User: The target is a head-to-tail stopper protein, or possibly one domain of it: MATTTPDRVTVQPAGAATCDVCQGRVDTSSTVTFADGTYSRRCSTHEDAKFDRAGVRRPLPATDIAPNTRVRLIGSQGYTGTFIRYYAPMPSGKRNVEVRWDRADVVMTVLETQIEAI

The starting design is a 74-residue minibinder: SSAEFDAMTREEMRRRARRELAEARRAVRETGSATLRRIYRSIRAFYLGGAYKVALEQLEEFEKYYRAIMRARQ

Predicted starting complex, target first:
């Protein structure tokens, strides 16, 4: 539990996510990054800075998601798993990531933009 | 694009993903690319699991990668 809210650094559009303030599921969201190295996913209502004290804040990776981080598939239900690693960037600049998915105990790749830390 | 797929019904996404997955399978065979094969297998798994939008987004990136391979081999 934070006793003070760190200053926000960035607000970036993101895809479907669960709002870390209200737990509402939305198709479009924002990722708010804070100066203390944490971030929070917000629906349009809770993107407003007056809600920065509310909700869950998650640690940011230094540059990347750490191995063994629990992740979920954005935009689909029933897909949770454990992050394994990044692959080299594709020609588009985006990376595939390797995840061991719970539902079938199978390793499958997705785009780095299709997952989020739980 | 994600916005394009959000405008489609689930059944429309399924049909498109099925068609594009067949095209992707042929591209894997044509190129012999281990990377495209790995990506293809994961797209197919998501398609069979009903995650059609996820599959379609990956298919867009697959096609960009495929085109890059084909350009490099000219």
């Amino acid at each position: 539990m934070a006793t003070t809210t760190p200053d926000r650094v960035t607000v970036q559009p993101a895809g479907a996510a669960t709002c870390d303030v209200c737990q509402g599921r939305v198709d479009t969201s924002s990722t708010v990054t804070f100066a203390d190295g944490t971030y929070s996913r917000r629906c349009s209502t809770h993107e407003d800075a007056k809600f920065d004290r509310a909700g869950v804040r998650r640690p940011l990776p230094a540059t990347d998601i750490a191995p063994n981080t629990r992740v979920r598939l954005i935009g689909s239900q029933g897909y949770t798993g454990t992050f394994i690693r990044y692959y080299a960037p594709m020609p588009s600049g985006k990376r595939n990531v390797e995840v061991r998915w719970d539902r079938a105990d199978v390793v499958m790749t997705v785009l780095e933009t299709q997952i989020e830390a739980i | 694009s994600s916005a394009e797929f959000d405008a489609m019904t689930r059944e429309e996404m399924r049909r498109r993903a099925r068609r594009e997955l067949a095209e992707a399978r042929r591209a894997v065979r044509e190129t012999g690319s281990a990377t495209l094969r790995r990506i293809y297998r994961s797209i197919r798994a998501f398609y069979l699991g009903g995650a059609y939008k996820v599959a379609l987004e990956q298919l867009e990136e697959f096609e960009k990668y495929y085109r890059a391979i084909m350009r490099a081999r000219q």

Where do they meet?

Reply: All structures and outcomes here are computed, not measured. On binder helix 3, F46 sits among target L73, Y79, W101, M108 and V110, while S42 hydrogen-bonds to target T109. Binder helix 4 runs past target Q114, L111 and the loop from M90 to K94. Each design mutates the parent sequence, the best binder so far.

User: What does A51P/Q58L do?

Reply: It ranks about the same, so the parent sequence stays. The loop proline rests more fully against target L73 and Y79, while leucine trades a hydrogen bond to target Q114 for contact with V110. Gains and losses across the interface seem to cancel.

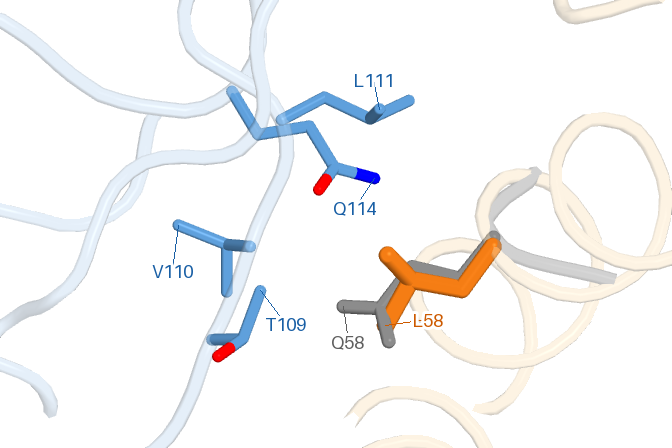
Q58L near target V110, L111 and Q114, with the old side chain gray, the new one orange and target residues blue. These views use one predicted model apiece and draw its polar contacts as dashes; some don't hold up in repeat predictions, and the text doesn't count them.

User: And I39Y/S42L?

Reply: This is a far poorer predicted binder, with no reliable placement. Leucine cannot make serine's side-chain hydrogen bonds to target T109, and both larger residues may crowd that strand.

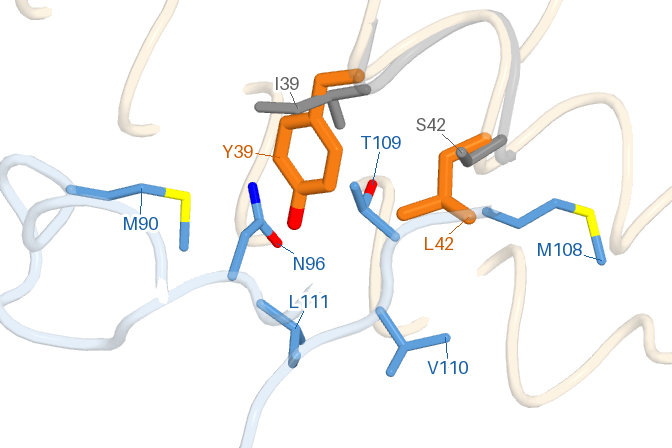
S42L and I39Y near target N96, M108 and T109.

User: What about F46D/E57L?

Reply: It ranks far worse, and its position is uncertain. Aspartate would bring charge into the target's hydrophobic patch, probably at a high cost, and leucine cannot keep the hydrogen bond to target Q114.

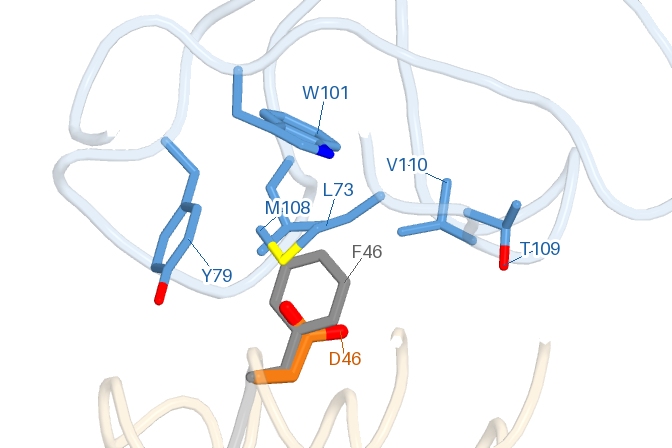
F46D among target L73, Y79 and W101.

User: How does V54L/E61L fare?

Reply: It is computed to be strongly unfavorable, with no clear binding mode. Binder E61 normally hydrogen-bonds to target S92 and forms a salt bridge with K94; leucine can do neither. The larger residue at 54 may also fit poorly against target L73.

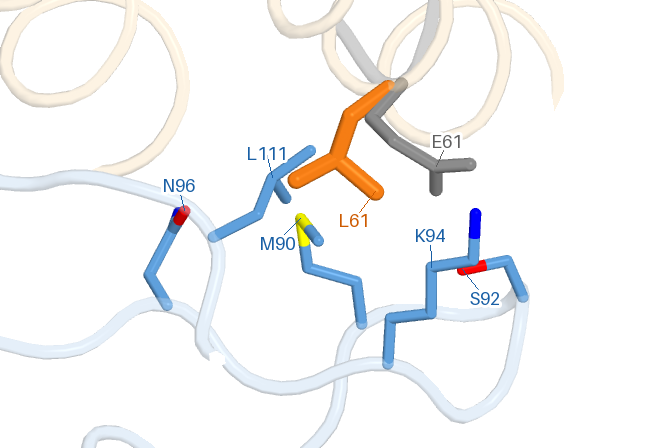
E61L beside target M90, S92 and K94.

User: A45P/Q58R?

Reply: The pair is predicted to be very harmful, leaving no dependable structure of the complex. Proline may distort helix 3 where alanine meets target M108, and arginine may suit target L111 poorly.

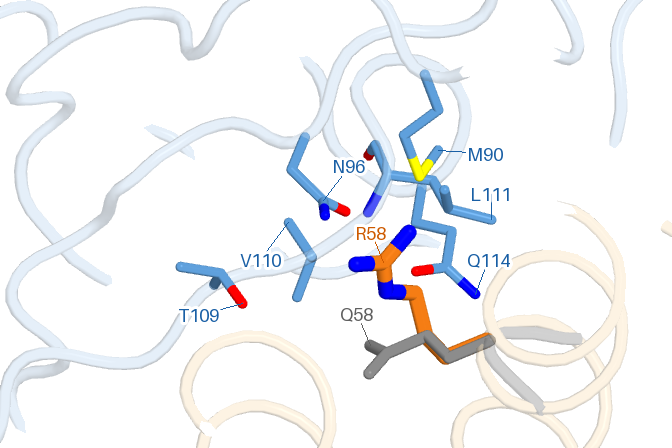
Q58R near target L111 and Q114.

User: What happens with S42A/E61H?

Reply: By the model, it is much less likely to bind. Its placement is unresolved, but losing both the hydroxyl that bonds to target T109 and the charge that pairs with target K94 is a plausible cause.

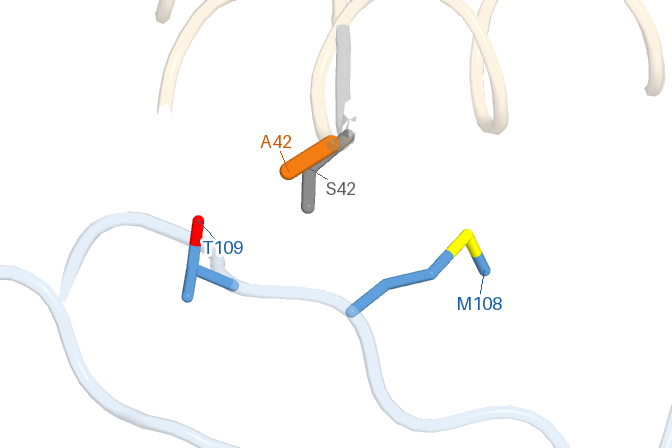
S42A beside target M108 and T109.

User: And Q58P/Y65F?

Reply: It ranks worse. Phenylalanine keeps tyrosine's contacts with target M90 and P91. Proline gives up the hydrogen bond to target Q114 and may strain helix 4. Elsewhere, binder F46 loses touch with target W101, and binder A68 with target P91.

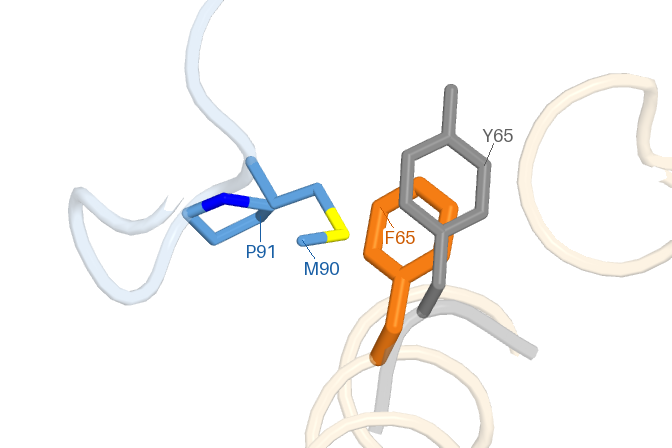
Y65F with target M90 and P91.

User: What does F46N/E61N do?

Reply: It gives a much poorer predicted binder that cannot be placed confidently. The short, neutral amides probably replace neither the ring in the hydrophobic patch nor the salt bridge to target K94.

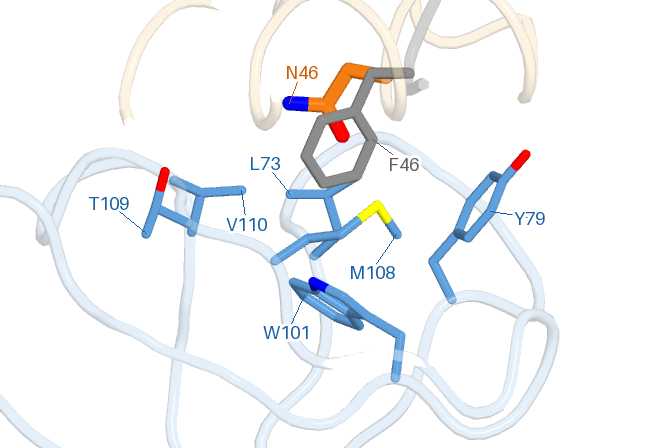
F46N among target L73, W101 and V110.

User: How about Q58L/E61R?

Reply: This ranks far worse, with no settled pose. Q58L is tolerated alongside A51P, so suspicion falls on arginine, which would put a positive charge near target K94.

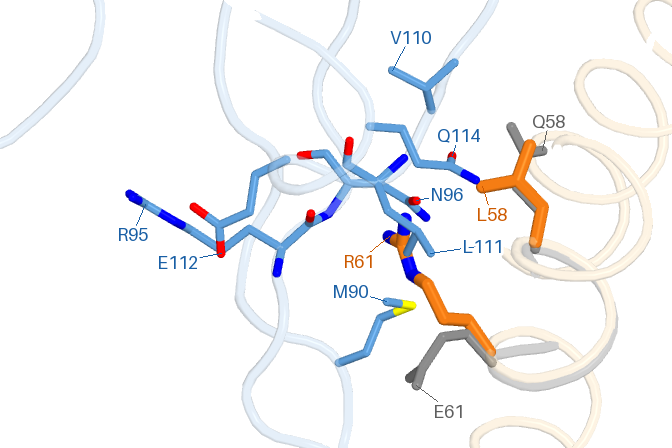
E61R and Q58L near target M90, L111 and Q114.

User: A51G/Q58E?

Reply: It is computed to be highly unfavorable. Without a trustworthy pose the cause is unclear, though glycine may loosen the binder's loop and glutamate would set a charge against target L111.

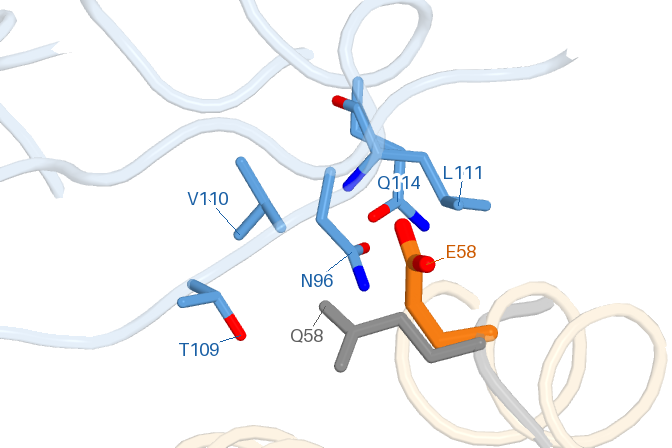
Q58E near target V110, L111 and Q114.

User: What about A7S/F46Y?

Reply: It is a better predicted binder and becomes the parent sequence. Tyrosine keeps a ring in the hydrophobic patch and adds hydrogen bonds to target W101 and the backbone of T109, although binder S42 loses its bond to that threonine's side chain. Binder position 7 has no consistent target contact before or after, so F46Y is the likelier cause, but it is not tested alone.

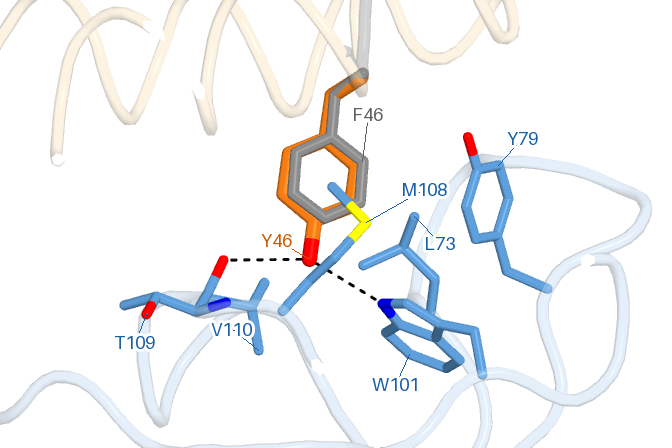
F46Y among target Y79, W101 and T109.

User: And A51S/E61Q?

Reply: It ranks far below the new parent sequence and has no reliable pose. Glutamine has glutamate's shape without its charge, suggesting that the salt bridge to target K94 matters, though the loop serine could contribute.

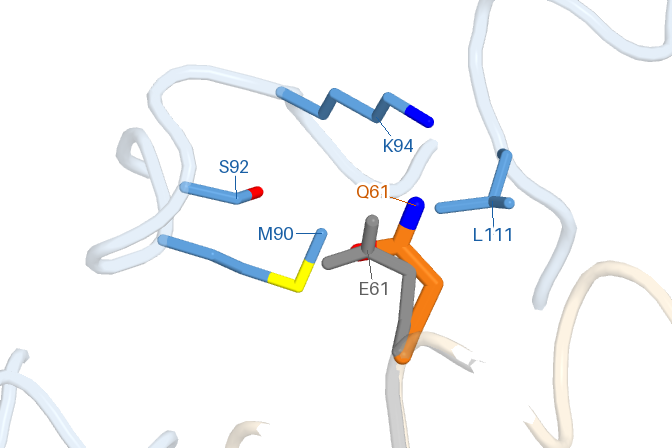
E61Q beside target S92 and K94.

User: How does Y46I/E57R fare?

Reply: Binding is far less likely, by the model, and the arrangement is uncertain. Isoleucine is hydrophobic but lacks the ring and hydroxyl that engage target W101 and T109. Arginine may also disturb the hydrogen bond to target Q114.

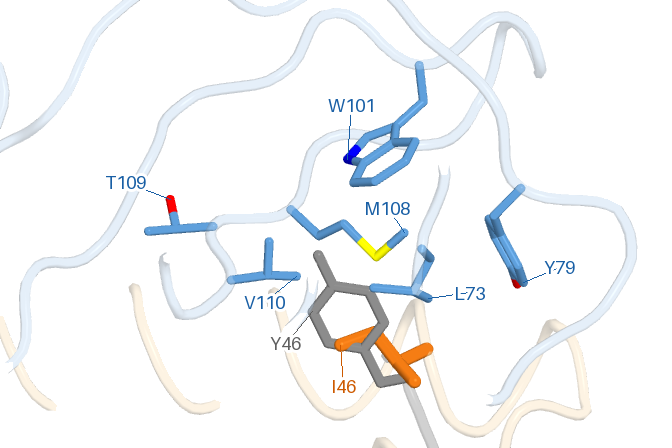
Y46I among target Y79, W101 and T109.

User: E61D/A72L?

Reply: These are predicted to be very harmful, with no convincing placement. Aspartate keeps the charge but may be too short to reach target S92 and K94. Binder A72 only grazes target T28, though a leucine there could also interfere.

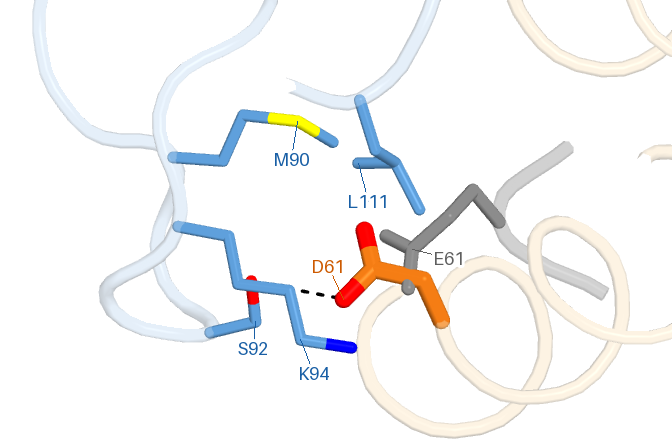
E61D beside target S92, K94 and L111.

User: What happens with Q58M/Y65L?

Reply: The design ranks better, and both mutations join the parent sequence. Methionine gives up the hydrogen bond to target Q114 but lies along T109, V110 and L111, where a flexible nonpolar chain plausibly fits well. Leucine keeps contact with target P91, dropping tyrosine's contacts with target P13 and M90. Neither mutation's share can be separated.

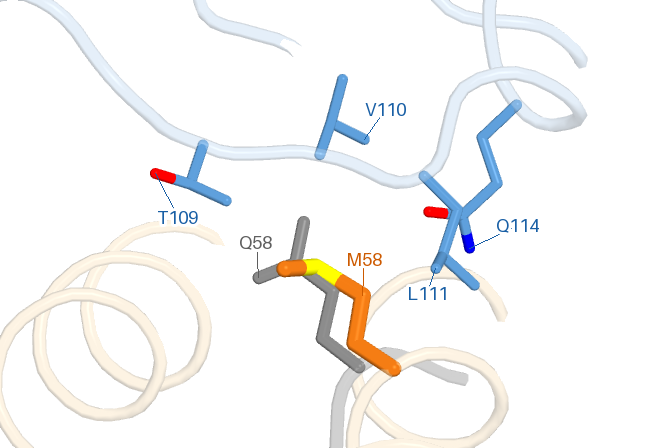
Q58M with target T109, V110, L111 and Q114.

User: And S42E/E61V?

Reply: It is computed to be strongly unfavorable, without a clear pose. Glutamate may be too large for serine's place against target T109, and valine offers no polar partner to target S92 or K94.

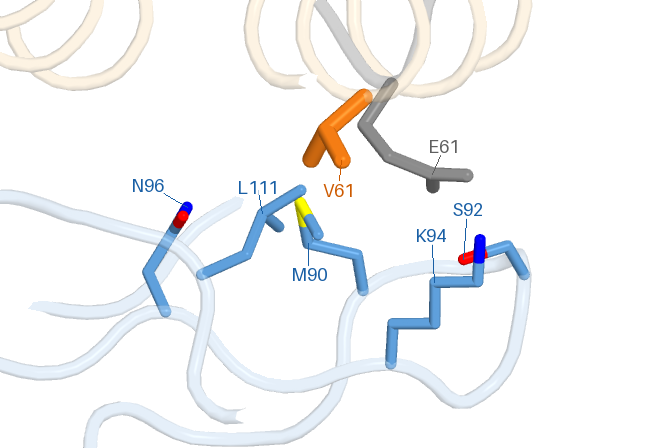
E61V beside target M90, S92 and K94.

User: What does E57L/A68P do?

Reply: It ranks far worse. Leucine touches target Q114 but no longer hydrogen-bonds to it. Proline loses alanine's contact with target P91, perhaps by bending helix 4. Binder R38 also parts from target Y87 and T109, and binder M58 from target T109.

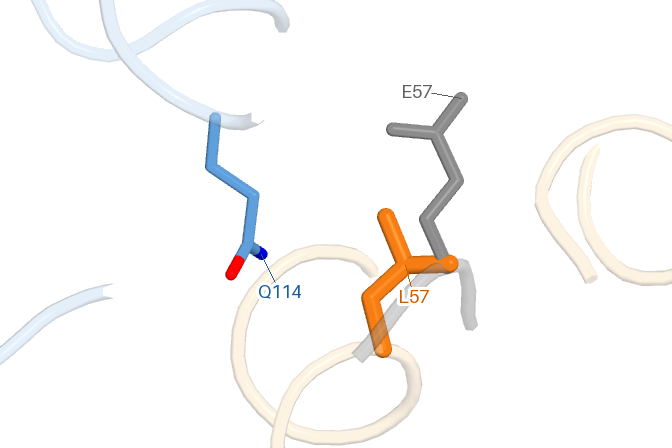
E57L beside target Q114.

User: How about Y46E/R73L?

Reply: This is a far poorer predicted binder, of uncertain placement. Glutamate would put charge in the hydrophobic patch, and leucine removes a salt bridge to target D27; either could hurt.

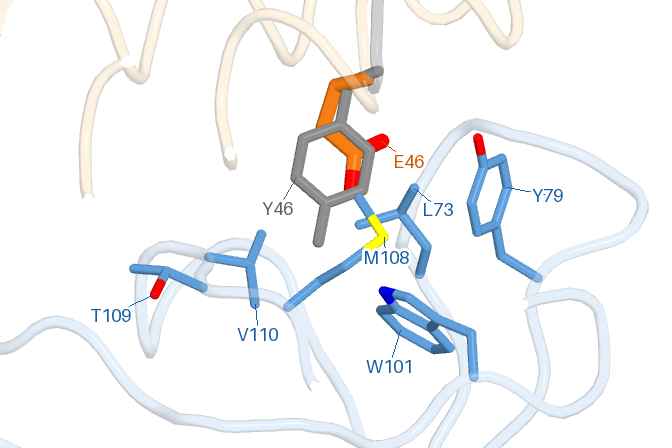
Y46E among target L73, Y79 and W101.

User: And R38Y/I69N?

Reply: The model makes it much less likely to bind and finds no dependable pose. Tyrosine may not reproduce arginine's fit against target Y87 or its hydrogen bond to target T109. Binder I69 only brushes target A16 and D27, but asparagine could weaken its helix.

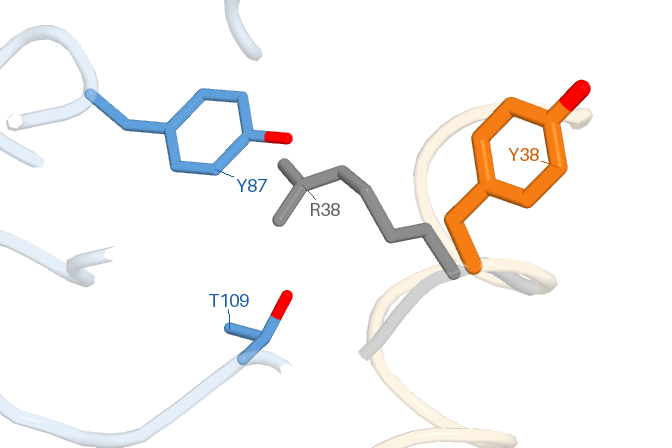
R38Y near target Y87 and T109.

User: Which design is best overall, and what does this target want?

Reply: A7S/F46Y/Q58M/Y65L ranks far better than the start and has a confidently predicted interface: SSAEFDSMTREEMRRRARRELAEARRAVRETGSATLRRIYRSIRAYYLGGAYKVALEMLEEFEKLYRAIMRARQ

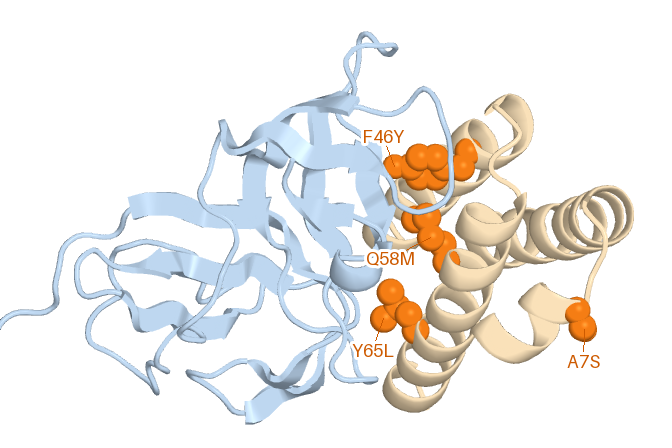
The whole complex, with the target pale blue, the binder pale orange and side chains that differ from the start as orange spheres.

The predictions favor an aromatic ring at binder position 46, particularly tyrosine, which both fills the hydrophobic patch and hydrogen-bonds to target W101 and T109. They favor a small hydroxyl residue at 42, against the target T109 backbone, and glutamate at 61, whose charge and length both appear to suit target S92 and K94. Methionine at 58 and leucine at 65 are favored as a pair, covering the target's T109 to L111 strand and P91. Around these, binder R38, E57 and R73 make polar contacts with target T109, Q114 and D27, respectively.

The predictions disfavor designs that remove the ring at 46, replace S42 or E61, put a charge at 58, or introduce proline into the contacting helices. Because the mutations come in pairs, each of these single-position preferences is an inference.